# An antibody Fv against a DUF3343 protein

The starting design was an antibody Fv modelled against a DUF3343 domain-containing protein from *Candidatus* Stercoripulliclostridium.

Target sequence: MNYLAPFKSRSEAFRLSRALNERHIASAIVNTPRSLGVSCGLTVVFDSSRLELVKELVSQLNLVSSQGIFRK

Starting design: VH: QVQLQQWGAGLLKPSETLSLTCAVYGVSISGYLWYWIRQPPGKGLEWIGEIYHNGITNYNPSLKSRVTISVDTSKNQFSLKLSSVTAADTAVYYCARDLPAVPGIPADAIDIWGQGTMVTVSS VL: DIQMTQSPSSLSASVGDRVTITCRASQSISNFFNWYQQKPGKAPKLLIYAVKYLQSGVPSRFSGSGSGTDFTLTISSLQPEDFATYYCQQSDNYPYTFGQGTKLEIK

The two are predicted to dock like this:
């Protein structure tokens, strides 16, 4: 898993993780890496094959604390 | 609805380890962030730390050398251990849940609290 | 650590009064700021999250405002059941911190 979706709001990171889990899609939550140069918070880690779904979920769930999506 | 019930020994001697358990009812522990918070008698609230179901934790730096928060998803429970206690650790200890995401409103707050456990460390 | 300082530490007011409690952060924070109510012998209860949004079940006489370092909780018409201690809290940066509390007594 090599894509990172950092969120300032921890509850929003967790909401995305729950949405992926409900779809039986693997993901992990980590502390946001300092190397990303964004606010502290939590980051959802997922596979590149899920990039379009994650973008759609961020929009549909209105996760406004999203700090973008990054590739490792 | 969602309820948190907590238990553990309420009276400790100095140098012992505080151990508390919080049982979660009405929702799966997976899918939320969980907290421990304490309040010394007559004083304010102190955030101890947090855990989610995969075991990721964050601790208050003032306590992190002595604190372990753990989760047991099969029992729908999470726990607190605080080692090497002193009289300064005398407090009411609360387990709690992070407010679930509200669409369009990024926030982290504490929406549900356990009943509290008074822990007294003898002097 | 971000220190949260409440004012006043205590106050007395009559039923029907407008009450204002302030909270100042030691540095500028985002809207990750909350208010809690605690009655004696009970766990705290969330009143307001993200500066101004009422938690479900909280009466509309409660309101919050502010930004940066200065935040305010207002009770527009004090009721007898509002006797409690009120805490502000920031959840912007670790460690999350609470104000020292404001004890509200009803005359």
């Amino acid at each position: 898993m090599n894509y990172l979706a950092p969120f300032k709001s921890r509850s929003e990171a967790f909401r995305l993780s729950r949405a992926l889990n409900e779809r039986h899609i693997a993901s992990a939550i980590v502390n946001t890496p300092r190397s990303l140069g964004v606010s502290c918070g939590l980051t959802v880690v997922f596979d590149s094959s899920r990039l379009e779904l994650v973008k759609e979920l961020v929009s549909q769930l209105n996760l406004v604390s999203s700090q973008g999506i990054f590739r490792k | 609805q969602v309820q948190l019930q907590q238990w553990g020994a309420g009276l400790l001697k100095p140098s012992e380890t505080l151990s508390l358990t919080c049982a979660v009812y009405g929702v799966s522990i997976s899918g939320y962030l969980w907290y421990w918070i304490r309040q010394p008698p007559g004083k304010g609230l102190e955030w101890i730390g947090e855990i989610y179901h995969n075991g990721i934790t964050n601790y208050n730096p003032s306590l992190k050398s002595r604190v372990t928060i753990s989760v047991d998803t099969s029992k729908n429970q999470f726990s607190l251990k605080l080692s090497s206690v002193t009289a300064a650790d005398t407090a009411v200890y609360y387990c709690a849940r992070d407010l679930p995401a509200v669409p369009g409103i990024p926030a982290d707050a504490i929406d549900i609290w356990g009943q509290g456990t008074m822990v007294t460390v003898s002097s | 650590d971000i220190q949260m300082t409440q004012s006043p530490s205590s106050l007395s007011a009559s039923v029907g009064d407008r009450v204002t409690i302030t909270c100042r952060a030691s540095q500028s924070i985002s809207n990750f700021f909350n208010w809690y109510q605690q009655k004696p012998g009970k766990a705290p209860k969330l009143l307001i999250y993200a500066v101004k949004y009422l938690q479900s079940g909280v009466p509309s006489r409660f309101s919050g405002s502010g930004s940066g370092t200065d935040f305010t909780l207002t009770i527009s018409s004090l009721q007898p059941e509002d006797f409690a201690t009120y805490y502000c809290q920031q959840s912007d940066n670790y460690p999350y911190t609470f104000g020292q509390g404001t004890k509200l007594e009803i005359k």

Residues are numbered sequentially along each chain. All structures and binding effects described here were predicted by computer, and none was measured.

Heavy CDR-H3 lay along the target helix containing Arg10, Ser11 and Arg15 and reached the loop at Asn62. CDR-H1 met target Arg10 and Arg18, while CDR-H2 covered Phe14 and the strand from Ile29 to Asn31. The light chain contacted target Lys8, Ser9 and Arg10.

## 1. Heavy Asn58

Leucine in place of heavy Asn58 was computed to be strongly unfavorable. Asparagine had hydrogen-bonded to target Asn31, which a leucine side chain cannot do. The mutant could not be placed reliably, so the importance of that bond remained an inference.

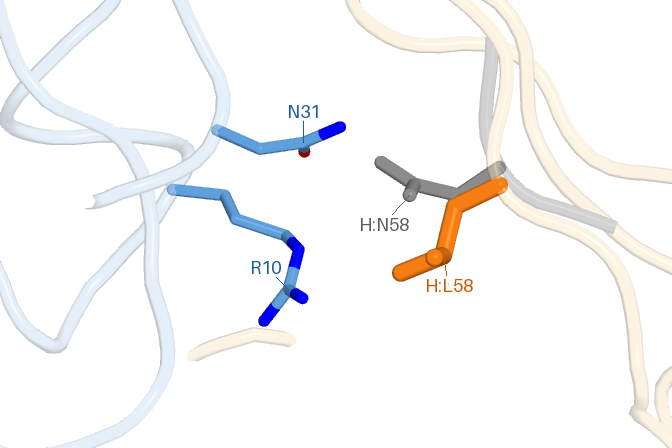
Leucine in place of heavy Asn58 near target Arg10 and Asn31, with the old side chain gray, the new one orange and target residues blue. The close-ups each come from a single predicted structure, whose polar contacts are dashed; a bond that most other predictions lack is treated as absent in the text.

## 2. Heavy Tyr52

Arginine in place of heavy Tyr52 was also computed to be highly unfavorable. The tyrosine ring had rested against target Phe14 and Ile29, and no dependable binding geometry emerged without it. A flexible, charged side chain probably suited this hydrophobic patch poorly.

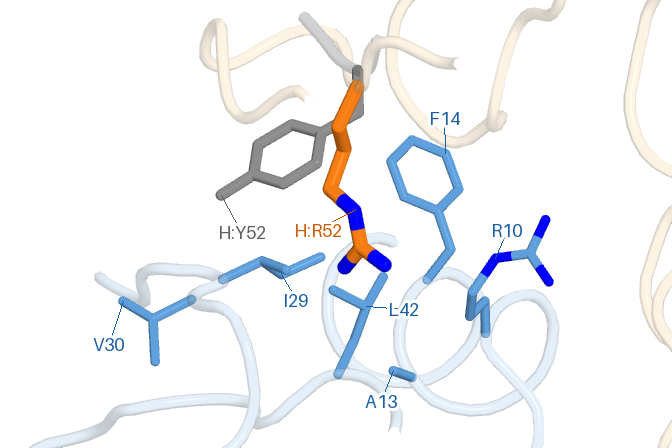
Arginine in place of heavy Tyr52, overlaid on the earlier pose near target Phe14, Ile29 and Leu42.

## 3. Heavy Asp108

With glutamate in place of heavy Asp108, the computed effect was unfavorable. Aspartate had formed a salt bridge with target Arg10 and hydrogen bonds to the backbone of Arg10 and Ser11. The mutant's orientation was uncertain. Glutamate keeps the charge, so its extra methylene may have pushed the carboxylate out of register.

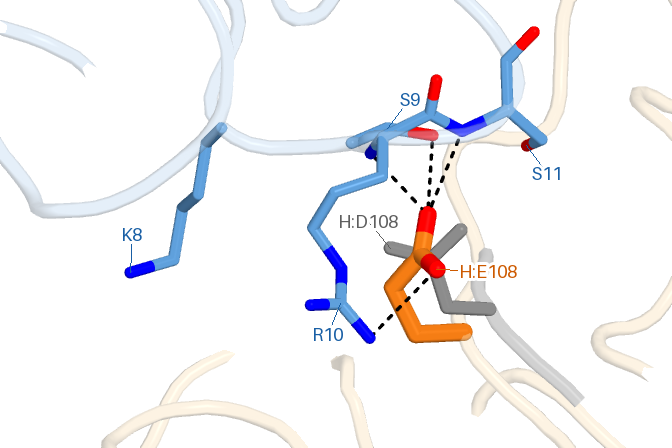
Glutamate in place of heavy Asp108, beside target Ser9, Arg10 and Ser11.

## 4. Heavy Gly31

Leucine in place of heavy Gly31 was computed to be favorable, and this mutant became the best design so far. Glycine had offered target Arg18 a backbone hydrogen bond, whereas leucine lay against the residue. Arginine has a hydrocarbon stem beneath its charged tip, and covering it plausibly supplied the gain.

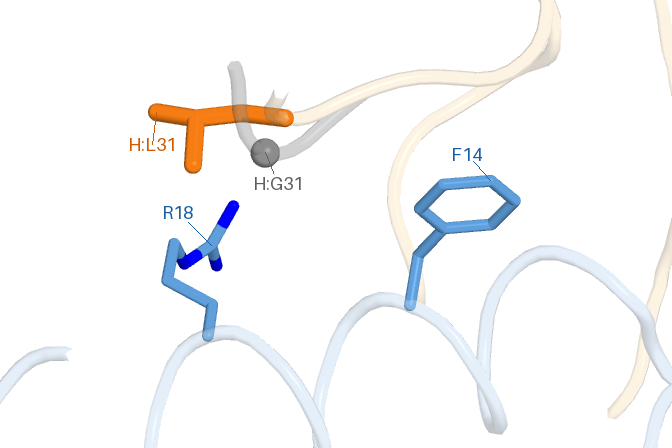
Leucine in place of heavy Gly31, with target Phe14 and Arg18.

## 5. Heavy Tyr32, Asp98 and Ala101; light Tyr94

This mutant had phenylalanine in place of heavy Tyr32, leucine in place of heavy Asp98, glycine in place of heavy Ala101 and leucine in place of light Tyr94. The combination was computed to be favorable and was carried forward.

Heavy Phe32 settled against target Arg18, and heavy Leu98 against Arg10 and Ser11, where their predecessors had made only glancing contact. Light Leu94 exchanged a hydrogen bond to target Arg10 for packing. Heavy Gly101 gave up most of alanine's contact with the helix, while heavy Leu31 gained a backbone hydrogen bond to target Arg18. Closer nonpolar packing around the arginines may have helped, but no single mutation could be credited.

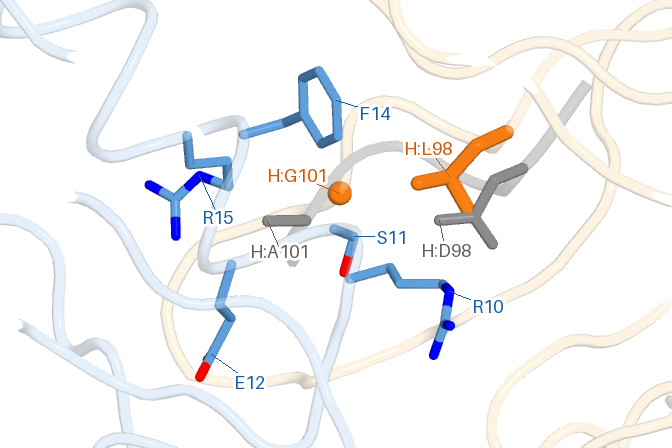
Glycine in place of heavy Ala101 and leucine in place of heavy Asp98, near target Arg10, Ser11 and Arg15.

## 6. Light Asp92

Glutamine in place of light Asp92 was computed to be roughly neutral and was not kept. Aspartate had made a salt bridge and a backbone hydrogen bond with target Lys8, while glutamine held no lasting contact. The ion pair apparently contributed little, as often happens when water competes for the charges.

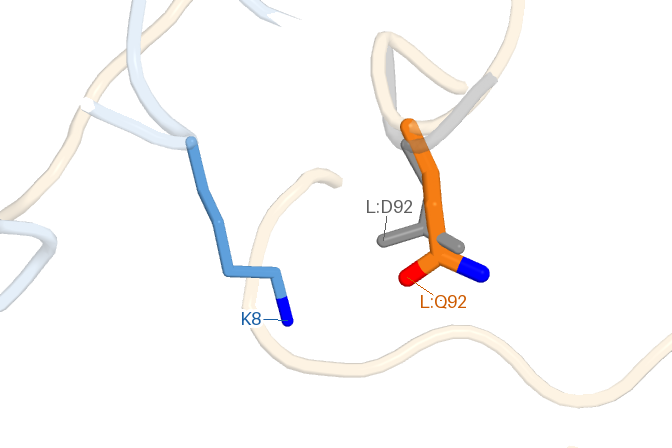
Glutamine in place of light Asp92, with target Lys8.

## 7. Heavy Phe32, Tyr52, Ile56 and Pro106

The heavy chain received tryptophan in place of Phe32, proline in place of Tyr52, lysine in place of Ile56 and methionine in place of Pro106. Together they were computed to be very unfavorable, and the modelled complex was unreliable.

Previously, heavy Phe32 had contacted target Arg18, heavy Tyr52 and Ile56 had covered the patch around target Ile29, and heavy Pro106 had met target Glu12 and Val64. Disrupting the hydrophobic patch would fit mutant 2, although altered loop shapes could also have been responsible.

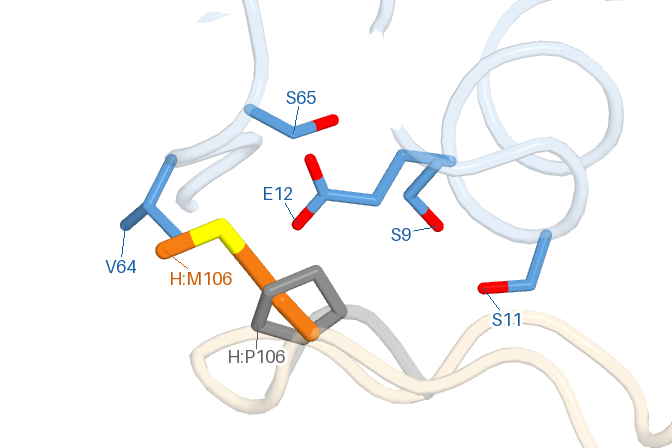
Methionine in place of heavy Pro106, overlaid on the earlier pose near target Glu12, Val64 and Ser65.

## 8. Heavy Leu98; light Phe32, Asp92 and Leu94

Phenylalanine in place of heavy Leu98 was combined with three light mutations: tyrosine in place of Phe32, isoleucine in place of Asp92 and phenylalanine in place of Leu94. The computed result was markedly unfavorable.

The new rings kept their predecessors' partners on the target. Light Ile92 let go of target Lys8, a loss tolerated in mutant 6. Around target Arg10, light Tyr96 gained packing and heavy Leu33 lost it, hinting at crowding without identifying a culprit.

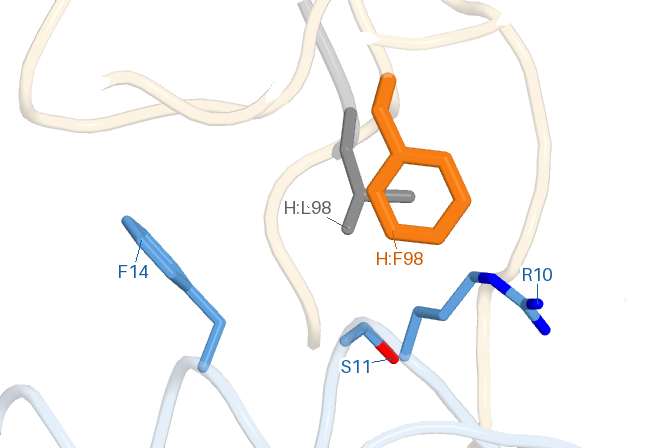
Phenylalanine in place of heavy Leu98, with target Arg10, Ser11 and Phe14.

## 9. Heavy Tyr35

Glutamate in place of heavy Tyr35 was computed to be strongly unfavorable. Tyrosine had only grazed target Arg10, but glutamate made no persistent contact despite its complementary charge, and heavy Leu98 lost its packing against target Ser11. The ring may have served mainly to support neighboring antibody residues.

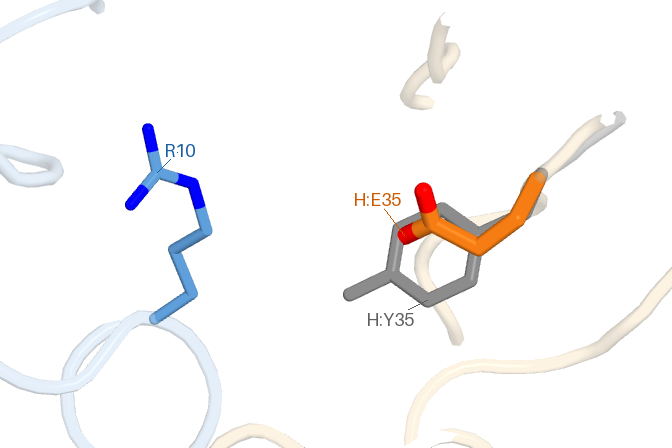
Glutamate in place of heavy Tyr35, with target Arg10.

## 10. Heavy Leu98

For arginine in place of heavy Leu98, the computation was sharply unfavorable. Leucine had fitted against target Arg10 and Ser11, and the mutant found no convincing arrangement on the target. A long, positive side chain beside target Arg10 would be expected to bring both repulsion and crowding.

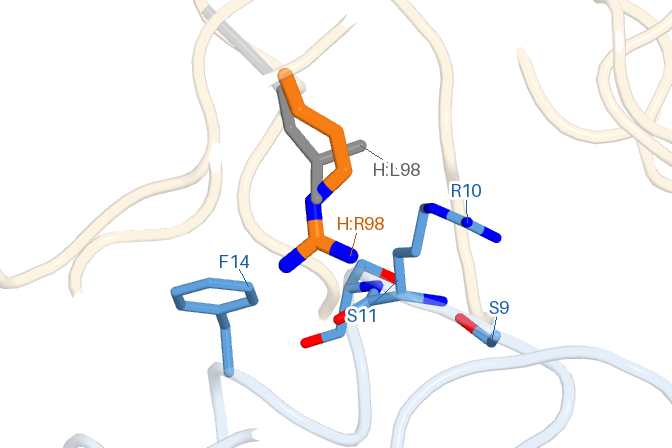
Arginine in place of heavy Leu98, overlaid on the earlier pose near target Arg10 and Ser11.

## 11. Heavy Leu31, Leu33, Pro100 and Gly101

Here the heavy chain carried tyrosine in place of Leu31, arginine in place of Leu33, threonine in place of Pro100 and alanine in place of Gly101. The set was computed to be highly unfavorable, and its placement was doubtful.

Heavy Leu31 and Pro100 had made backbone hydrogen bonds to target Arg18, heavy Gly101 had skimmed the helix, and heavy Leu33 had lain against target Arg10 and Phe14. Another positive charge near Arg10 was a plausible cause, but it was not tested alone.

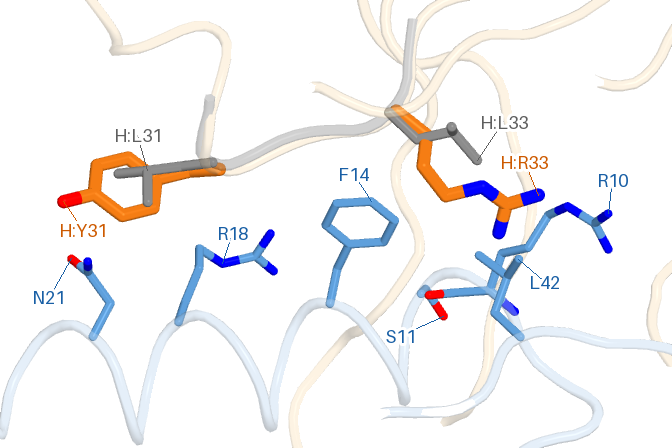
Tyrosine in place of heavy Leu31 and arginine in place of heavy Leu33, overlaid on the earlier pose near target Arg10, Phe14 and Arg18.

## 12. Heavy Thr57, Asn58 and Gly101; light Asp92

Serine in place of heavy Thr57, threonine in place of heavy Asn58, glutamine in place of heavy Gly101 and alanine in place of light Asp92 were jointly computed to be unfavorable.

Heavy Thr58 preserved the hydrogen bond to target Asn31, and heavy Gln101 added packing along the helix and a hydrogen bond to the backbone of target Leu61. However, light Ala92 scarcely reached target Lys8, and heavy Ser57 lost a faint contact with target Asn31. Heavy Leu31 and Asn54 lost hydrogen bonds, and heavy Ile56 left target Val30. The local gains apparently did not offset the loosening elsewhere.

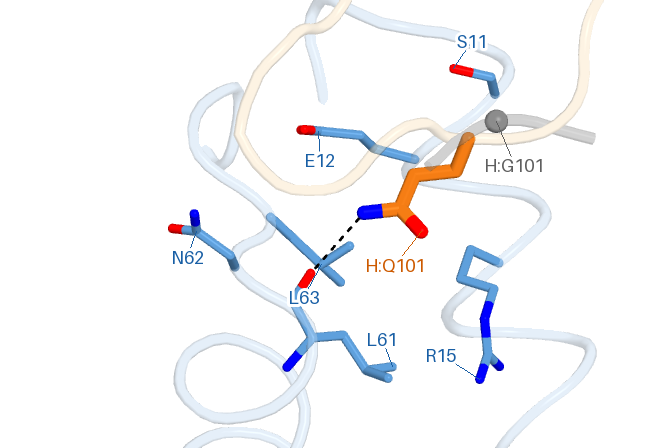
Glutamine in place of heavy Gly101, with target Glu12, Arg15 and Leu61.

## 13. Heavy Ala107

Methionine in place of heavy Ala107 was computed to be very unfavorable. The backbone kept its hydrogen bond to target Ser11 and added one to Ser9. Neighboring heavy Asp108 regained a salt bridge with target Arg10 but lost a hydrogen bond to Ser11. These exchanges did not explain so large a penalty, though the added bulk may have strained the loop.

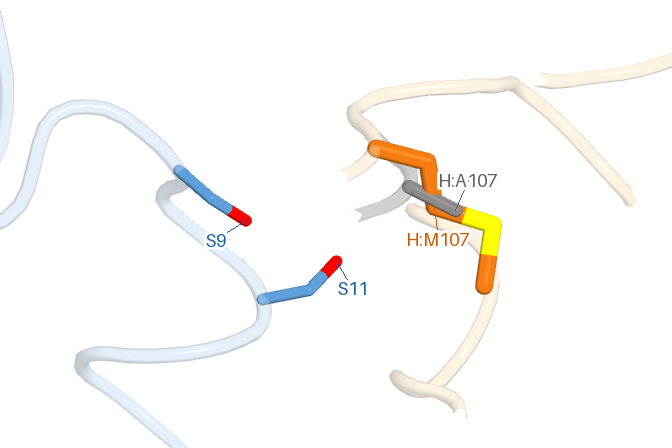
Methionine in place of heavy Ala107, with target Ser9 and Ser11.

## 14. Heavy Gly104

Proline in place of heavy Gly104 gave a strongly unfavorable computed effect. Glycine had made a backbone-to-backbone hydrogen bond with target Asn62, which proline only brushed. Proline lacks an amide hydrogen and restricts backbone angles, and either property could have broken the bond.

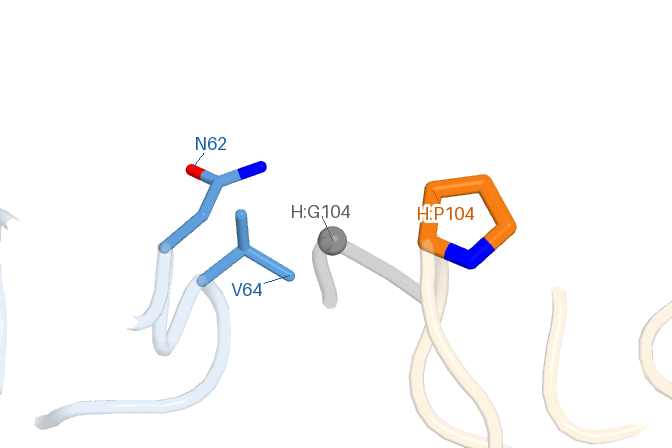
Proline in place of heavy Gly104, with target Asn62 and Val64.

## 15. Heavy Leu99

Serine in place of heavy Leu99 was computed to be strongly favorable and was kept. Both residues had only marginal contact with target Ser11, so the effect was probably indirect. Heavy Pro100 and Gly101 gained backbone hydrogen bonds to target Arg15, and heavy Ile56 reached target Leu42. Heavy Asn54 and Ala107 lost hydrogen bonds, and heavy Glu50 lost packing against target Arg10. The smaller residue may have let CDR-H3 settle more comfortably against the helix.

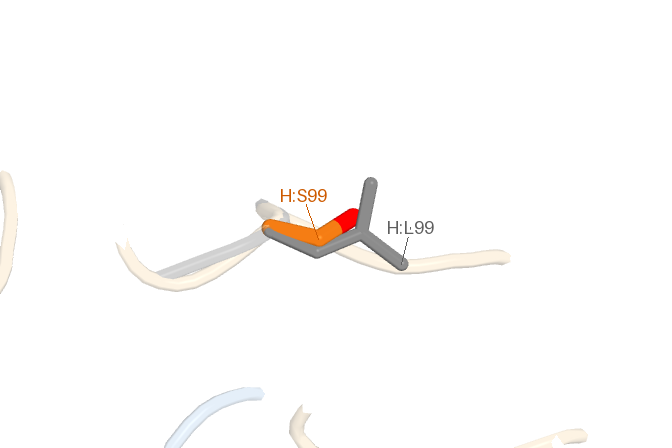
Serine in place of heavy Leu99, with no target residue close enough to be drawn.

## The final design and the target's preferences

Mutant 15 was the best overall, predicted to be far better than the start and to have a confidently placed interface. It carried heavy Leu31, Phe32, Leu98, Ser99 and Gly101, together with light Leu94.

Final design: VH: QVQLQQWGAGLLKPSETLSLTCAVYGVSISLFLWYWIRQPPGKGLEWIGEIYHNGITNYNPSLKSRVTISVDTSKNQFSLKLSSVTAADTAVYYCARLSPGVPGIPADAIDIWGQGTMVTVSS VL: DIQMTQSPSSLSASVGDRVTITCRASQSISNFFNWYQQKPGKAPKLLIYAVKYLQSGVPSRFSGSGSGTDFTLTISSLQPEDFATYYCQQSDNLPYTFGQGTKLEIK

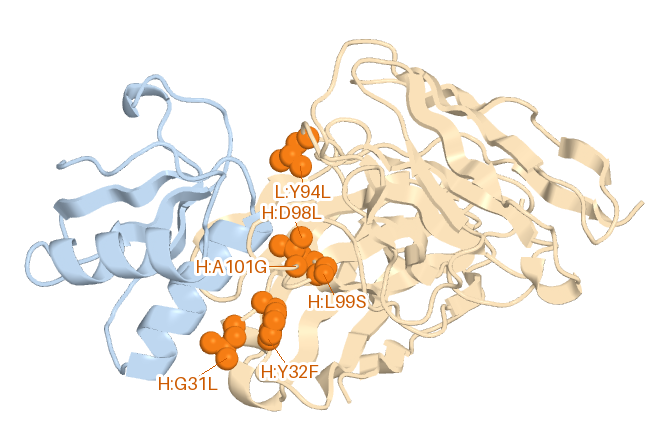
The final complex, with the target pale blue, the antibody pale orange and side chains that differ from the start as orange spheres.

The predictions favored surrounding target Arg10 with moderately sized nonpolar residues (heavy Leu33 and Leu98, light Leu94), with heavy Glu50 supplying a salt bridge. Heavy 108 suited a short acidic side chain that could hydrogen-bond at target Ser9, Arg10 and Ser11. Target Arg18 was best covered by heavy Leu31 and Phe32, and the patch of Phe14, Ile29, Val30 and Leu42 by heavy Tyr52 and Ile56. Target Asn31 appeared to need a hydrogen-bonding partner at heavy 58, whereas the ion pair with target Lys8 was dispensable.

Within CDR-H3, the predictions favored serine at 99, glycine at 104 and alanine at 107, in a loop whose backbone met target Arg15 and Asn62. They argued against positive charge at heavy 52 or 98, replacing the ring at heavy 35 with an acid, proline at heavy 104, and longer side chains at heavy 107 or 108.